Design review of a nanobody against an Acinetobacter toxin 46 protein

The target was a bacterial toxin 46 domain-containing protein from Acinetobacter, possibly a single domain of it.

Target sequence: MKIDEKYVQHIKDGRIGNYFAPVGTPANHLGINPAGRVPITFAPVKETEVLKSKAKEIVDTWTDPNKPYPAKGGGTQYFVPNKENLKQVK

Starting nanobody: EVQLVESGGGLVQPGGSLRLSCAASGYTIDLGVMGWYRQAPGKGREFVAAINDGGGTVYADSVKGRFTISRDNSKNTVYLQMNSLRAEDTAVYYCAALDFNYPSYSYWGQGTQVTVSS

The target's site included Tyr19, Leu51 and Phe79 on strands, Leu30 in a helix, and Ile32, Glu49, Lys56, Trp62 and Pro81 in loops. Numbering is sequential along each chain and follows no antibody scheme. All structures and outcomes were computed rather than measured.

The first variant, G32N+N52D+Y102R, altered all three CDRs. The binder's Gly32 had grazed target Lys56, while Asn52 had rested on Leu51 and hydrogen-bonded to the Lys52 backbone. Tyr102 had lain against target Ile32, Asn33 and Trp62, with hydrogen bonds to Asp60 and the Asn33 backbone. The variant ranked about level with the start, which remained the running best. Asn32 brushed Tyr19, Asp52 kept Leu51 and Arg102 kept Trp62, suggesting that the lost hydrogen bonds were dispensable.

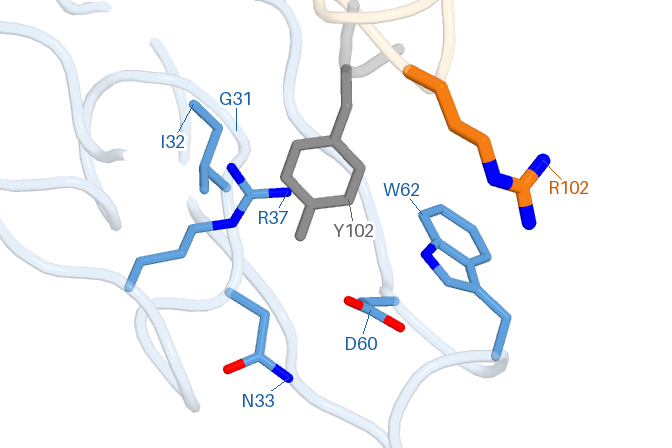
Y102R near target Ile32, Asn33 and Trp62, with the old side chain gray, the new one orange and target residues blue. Dashes in these pictures mark polar contacts in a single prediction; only those that persist from model to model count as bonds in the text.

N52K+T57N+Y105I replaced Asn52 and Thr57, which had met target Leu51 firmly and faintly respectively, and Tyr105, which had leaned on Trp62. It was predicted to destabilize the complex. No reliable pose emerged, so contacts could not explain the loss.

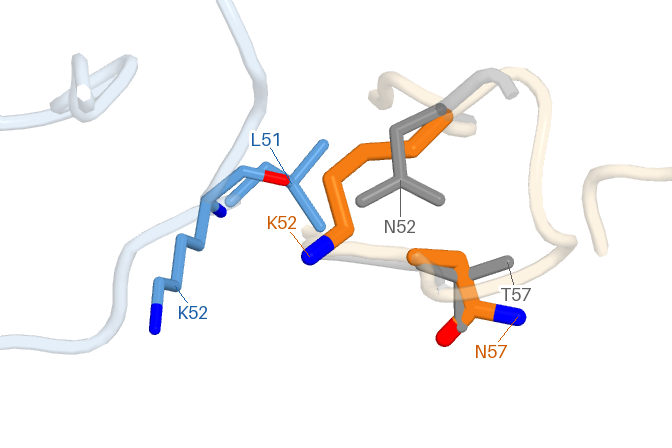
N52K and T57N overlaid on the earlier pose, beside target Leu51 and Lys52.

V58L lengthened a CDR2 side chain lying against target Leu51 and Pro81. The ranking hardly moved, and the substitution was not kept. Leucine also reached Glu49 and Val50, while binder Tyr102 lost its hydrogen bond to Asp60.

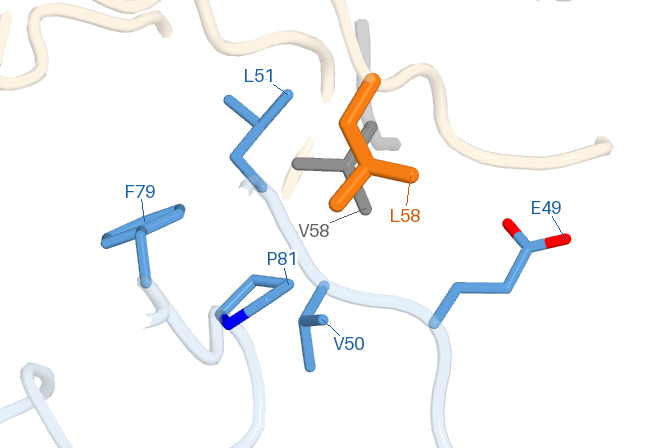
V58L among target Glu49, Val50, Leu51 and Pro81.

In L31I+F100W+N101L, the old Leu31 had made a backbone hydrogen bond to target Lys56, Phe100 had skimmed Lys56 and Ile58, and Asn101 had rested on Ile58. The prediction was essentially unchanged. Trp100 met Gln9, Tyr19 and Ile32 and hydrogen-bonded to Gln77, Leu101 kept Ile58, and binder Asp30 gained a salt bridge to Lys56. Ile31 disengaged and Tyr102 lost its Asp60 bond, perhaps offsetting those additions.

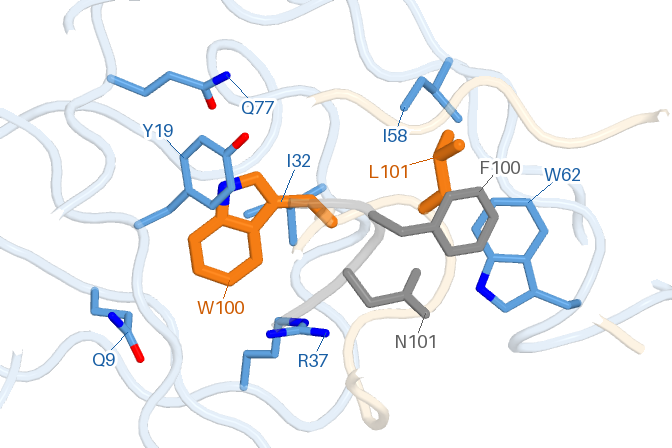
F100W and N101L near target Tyr19, Ile32, Ile58 and Gln77, with the old binder overlaid on the new pose.

Y102Q removed the CDR3 ring that had contacted target Ile32, Asn33 and Trp62. Neither a gain nor a loss was predicted. Glutamine only brushed Arg37, implying that the tyrosine had contributed less than its contacts suggested.

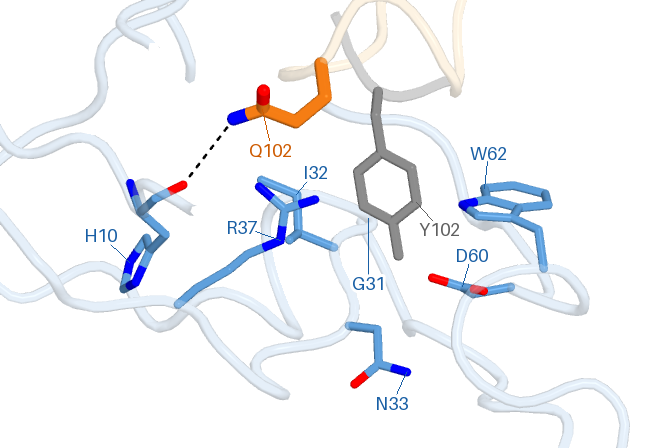
Y102Q near target Ile32, Asn33, Arg37 and Trp62.

L31F+N52S+Y102D replaced the same tyrosine, along with the binder residues hydrogen-bonded to target Lys56 and Lys52. It ranked alongside the start. Phe31 lay against Lys56, Ser52 kept Leu51, Asp102 formed a salt bridge with Arg37, and binder Val33 reached Tyr19. One set of contacts had apparently been traded for an equivalent one.

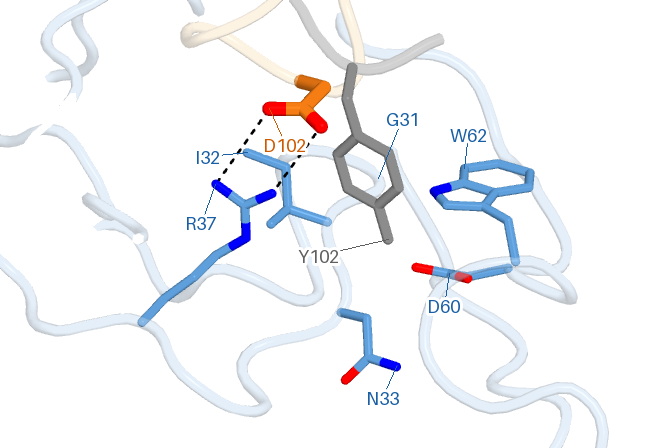
Y102D near target Asn33, Arg37, Asp60 and Trp62.

G56L+Y102T+P103L changed Tyr102 again, together with a glycine at the edge of target Leu51 and a proline resting on Tyr19. The result was a predicted loss, without a dependable pose. Glycine and proline both influence loop shape, so replacing them may have mattered, but neither change was isolated.

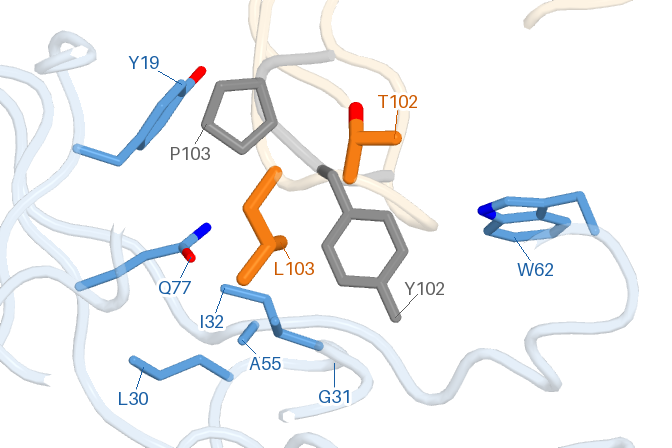
Y102T and P103L overlaid on the earlier pose, near target Tyr19, Ile32 and Trp62.

G32L+V58R+F100L altered the valine against target Leu51 and Pro81, and two residues that had lightly touched Lys56. It ranked far lower and could not be placed with confidence. A charged arginine may have suited that hydrophobic patch poorly, although the other substitutions could also have been responsible.

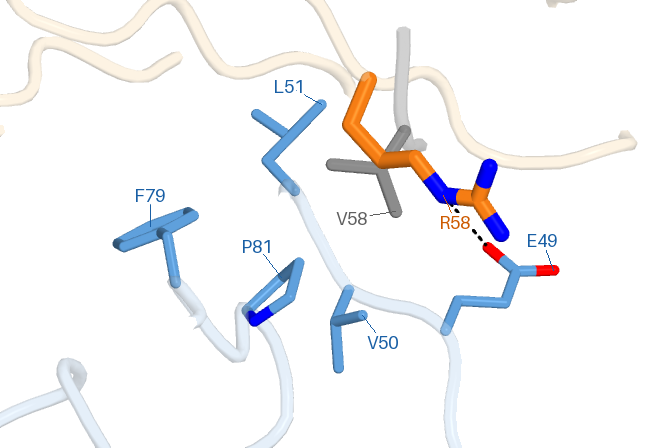
V58R beside target Glu49, Leu51, Phe79 and Pro81.

A50M+N52W+N101F enlarged residues that had contacted target Phe79, Leu51 and Ile58, respectively. A large predicted loss followed. Crowding was a plausible cause, but there was no trustworthy pose to confirm it.

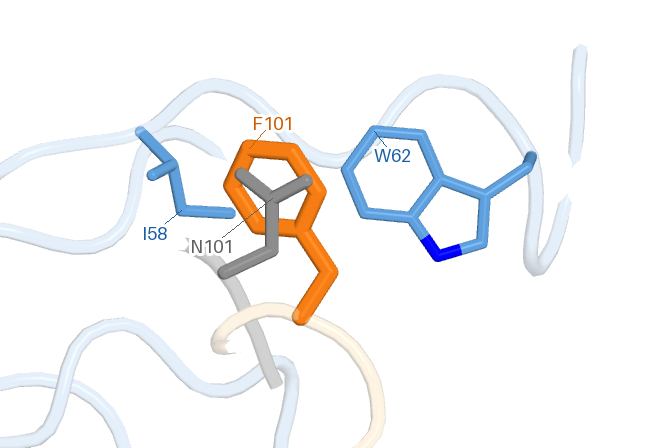
N101F beside target Ile58 and Trp62.

L98F+P103R+S104G, still made from the start, changed CDR3. Leu98 had contacted target Tyr19 and Phe79, with a backbone hydrogen bond to Tyr19; Pro103 had rested on Tyr19, and Ser104 had lacked a steady partner. The variant was predicted to stabilize the complex greatly and became the running best. Phe98 lay against Asn18 and Phe79, Arg103 met Tyr19 and Ile32 and hydrogen-bonded to the Leu30 backbone, and Gly104 skimmed Arg15 through Gly17. Binder Val33 gained a backbone hydrogen bond to Tyr19, while Ala50 left Phe79 and Tyr102 lost its Asp60 bond. Aromatic packing, arginine's reach and glycine's flexibility could each have helped.

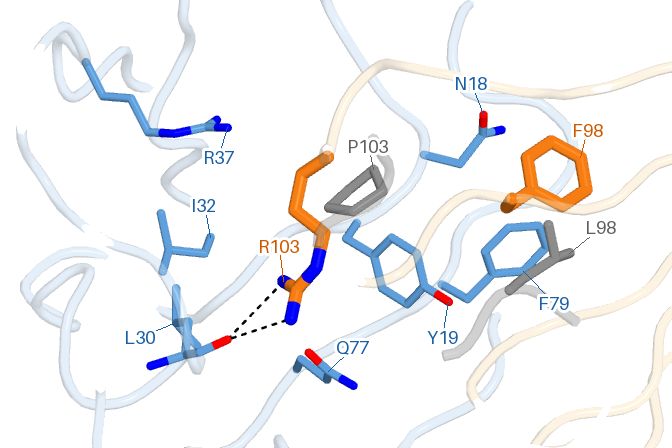
P103R and L98F among target Asn18, Tyr19, Leu30, Ile32 and Phe79.

V58L was tried again in this background, where the valine touched target Glu49 and Leu51. It ranked higher and was carried forward. Leucine contacted Glu49, Val50 and Pro81, while binder Phe100 left Lys56. Since the same substitution had been neutral earlier, its extra reach probably paid off only with the remodelled CDR3.

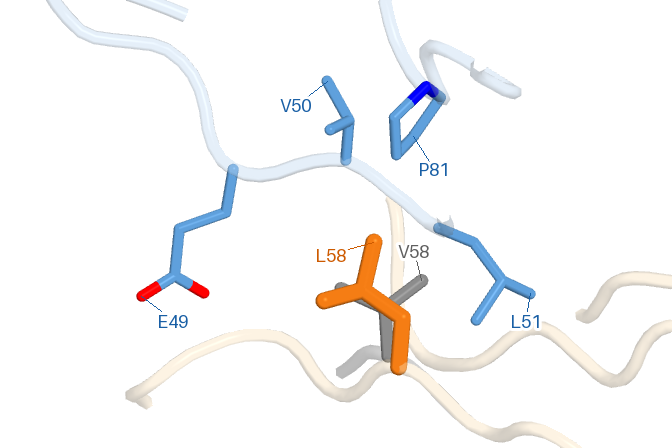
V58L beside target Glu49, Val50, Leu51 and Pro81.

V33A trimmed a CDR1 residue that lay against target Tyr19 and Phe79 and bonded to Tyr19 through its backbone. This brought a predicted loss. Alanine kept the hydrogen bond and Phe79, but its packing with Tyr19 vanished, as did the Tyr19 contacts of binder Phe98 and Phe100. The valine's branches seemed to support that cluster, and new hydrogen bonds elsewhere did not compensate.

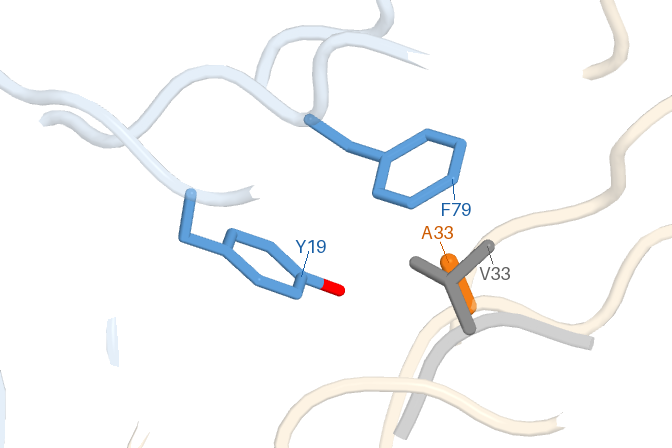
V33A beside target Tyr19 and Phe79.

N52F put a ring in place of the asparagine on target Leu51. The variant ranked lower. Phe52 met Ser53 instead, and binder Asp53 lost its packing with Lys56. Limited room would fit this result, the earlier losses involving lysine and tryptophan, and the tolerance of aspartate and serine.

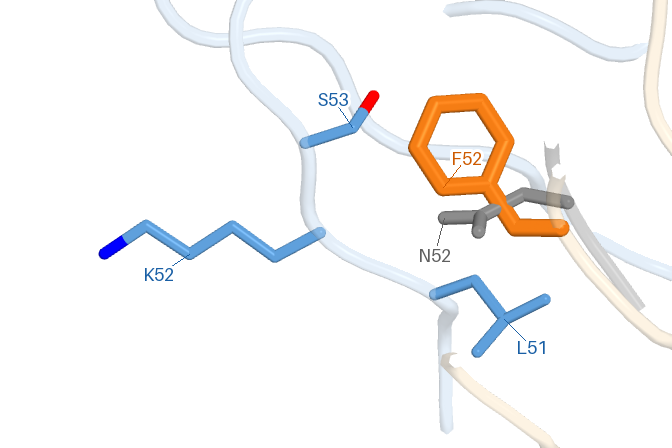
N52F beside target Leu51, Lys52 and Ser53.

F98S removed the ring contacting target Asn18, Tyr19 and Phe79, at a position whose backbone also bonded to Tyr19. It was predicted to destabilize the complex severely. Serine only grazed Tyr19 and Phe79, and binder Val33 and Phe100 also lost Tyr19, while Asn101 picked up Lys12 and Arg37. A large hydrophobic side chain here appeared to anchor the surrounding interface.

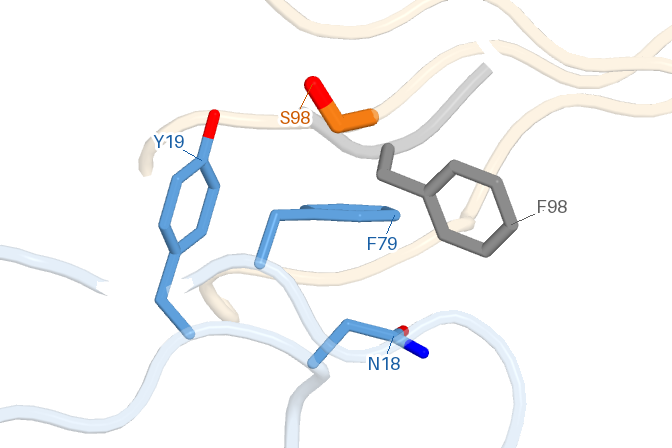
F98S beside target Asn18, Tyr19 and Phe79.

D53E+G56F+D99M replaced an aspartate salt-bridged to target Lys56, a glycine just touching Leu51 and an aspartate just touching Tyr19. It ranked below the running best. Glu53 made only faint contacts, Phe56 still merely brushed Leu51, and Met99 found no steady partner. Binder Phe98 and Arg103 lost packing with Tyr19, and Asn101 moved from Trp62 to Leu30, Ile32 and Gln77. Either the broken salt bridge or the disturbed CDR3 could have explained the loss.

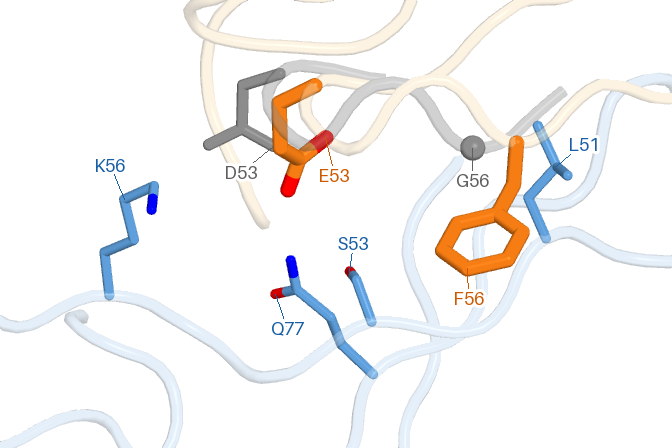
D53E and G56F near target Leu51, Ser53, Lys56 and Gln77.

D99N+F100L+Y102I changed Asp99, which had grazed target Tyr19, Phe100, which had rested on it, and Tyr102, which had leaned on Trp62. A predicted gain made it the running best. Asn99 and Leu100 kept similar contacts, Ile102 had no steady partner, and binder Arg103 left Tyr19. The contacts did not explain the improvement.

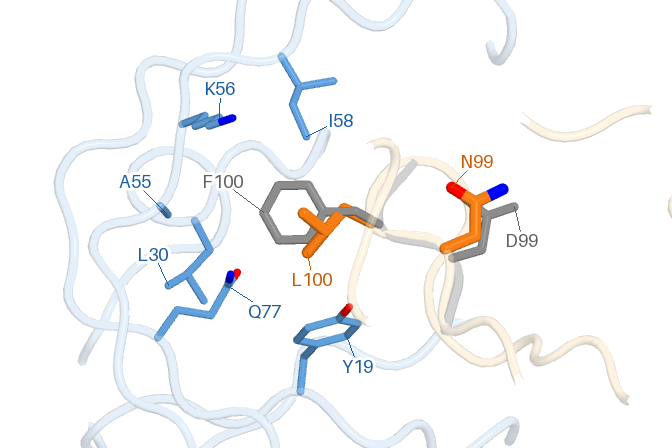
F100L and D99N near target Tyr19, Leu30, Lys56 and Ile58.

The best design overall carried V58L+L98F+D99N+F100L+Y102I+P103R+S104G. It ranked far higher than the start, with a confidently predicted interface.

Final nanobody: EVQLVESGGGLVQPGGSLRLSCAASGYTIDLGVMGWYRQAPGKGREFVAAINDGGGTLYADSVKGRFTISRDNSKNTVYLQMNSLRAEDTAVYYCAAFNLNIRGYSYWGQGTQVTVSS

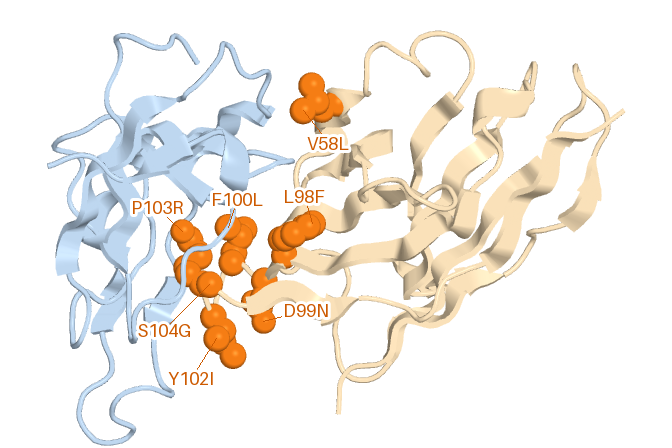
The whole final complex, with the target pale blue, the binder pale orange and side chains differing from the start as orange spheres.

The predictions favored a binder that covered target Tyr19 and Phe79 with hydrophobic side chains, particularly phenylalanine at 98 and valine at 33, both also bonding to Tyr19 through the backbone. They favored a CDR3 with Arg103 reaching target Leu30, Ile32 and Gln77, although that substitution was never isolated, and in that background preferred leucine at 58 against Val50 and Pro81. Around this core, the binder's framework Tyr37 and Phe47 met Pro81, while its Asp53 and Lys64 formed salt bridges with target Lys56 and Glu49. Binder position 102 accepted varied side chains. The predictions disfavored shrinking 33 or 98 and placing bulk at 52, and, on the weaker evidence of combined substitutions, putting a charge at 58 or disturbing the Asp53 salt bridge.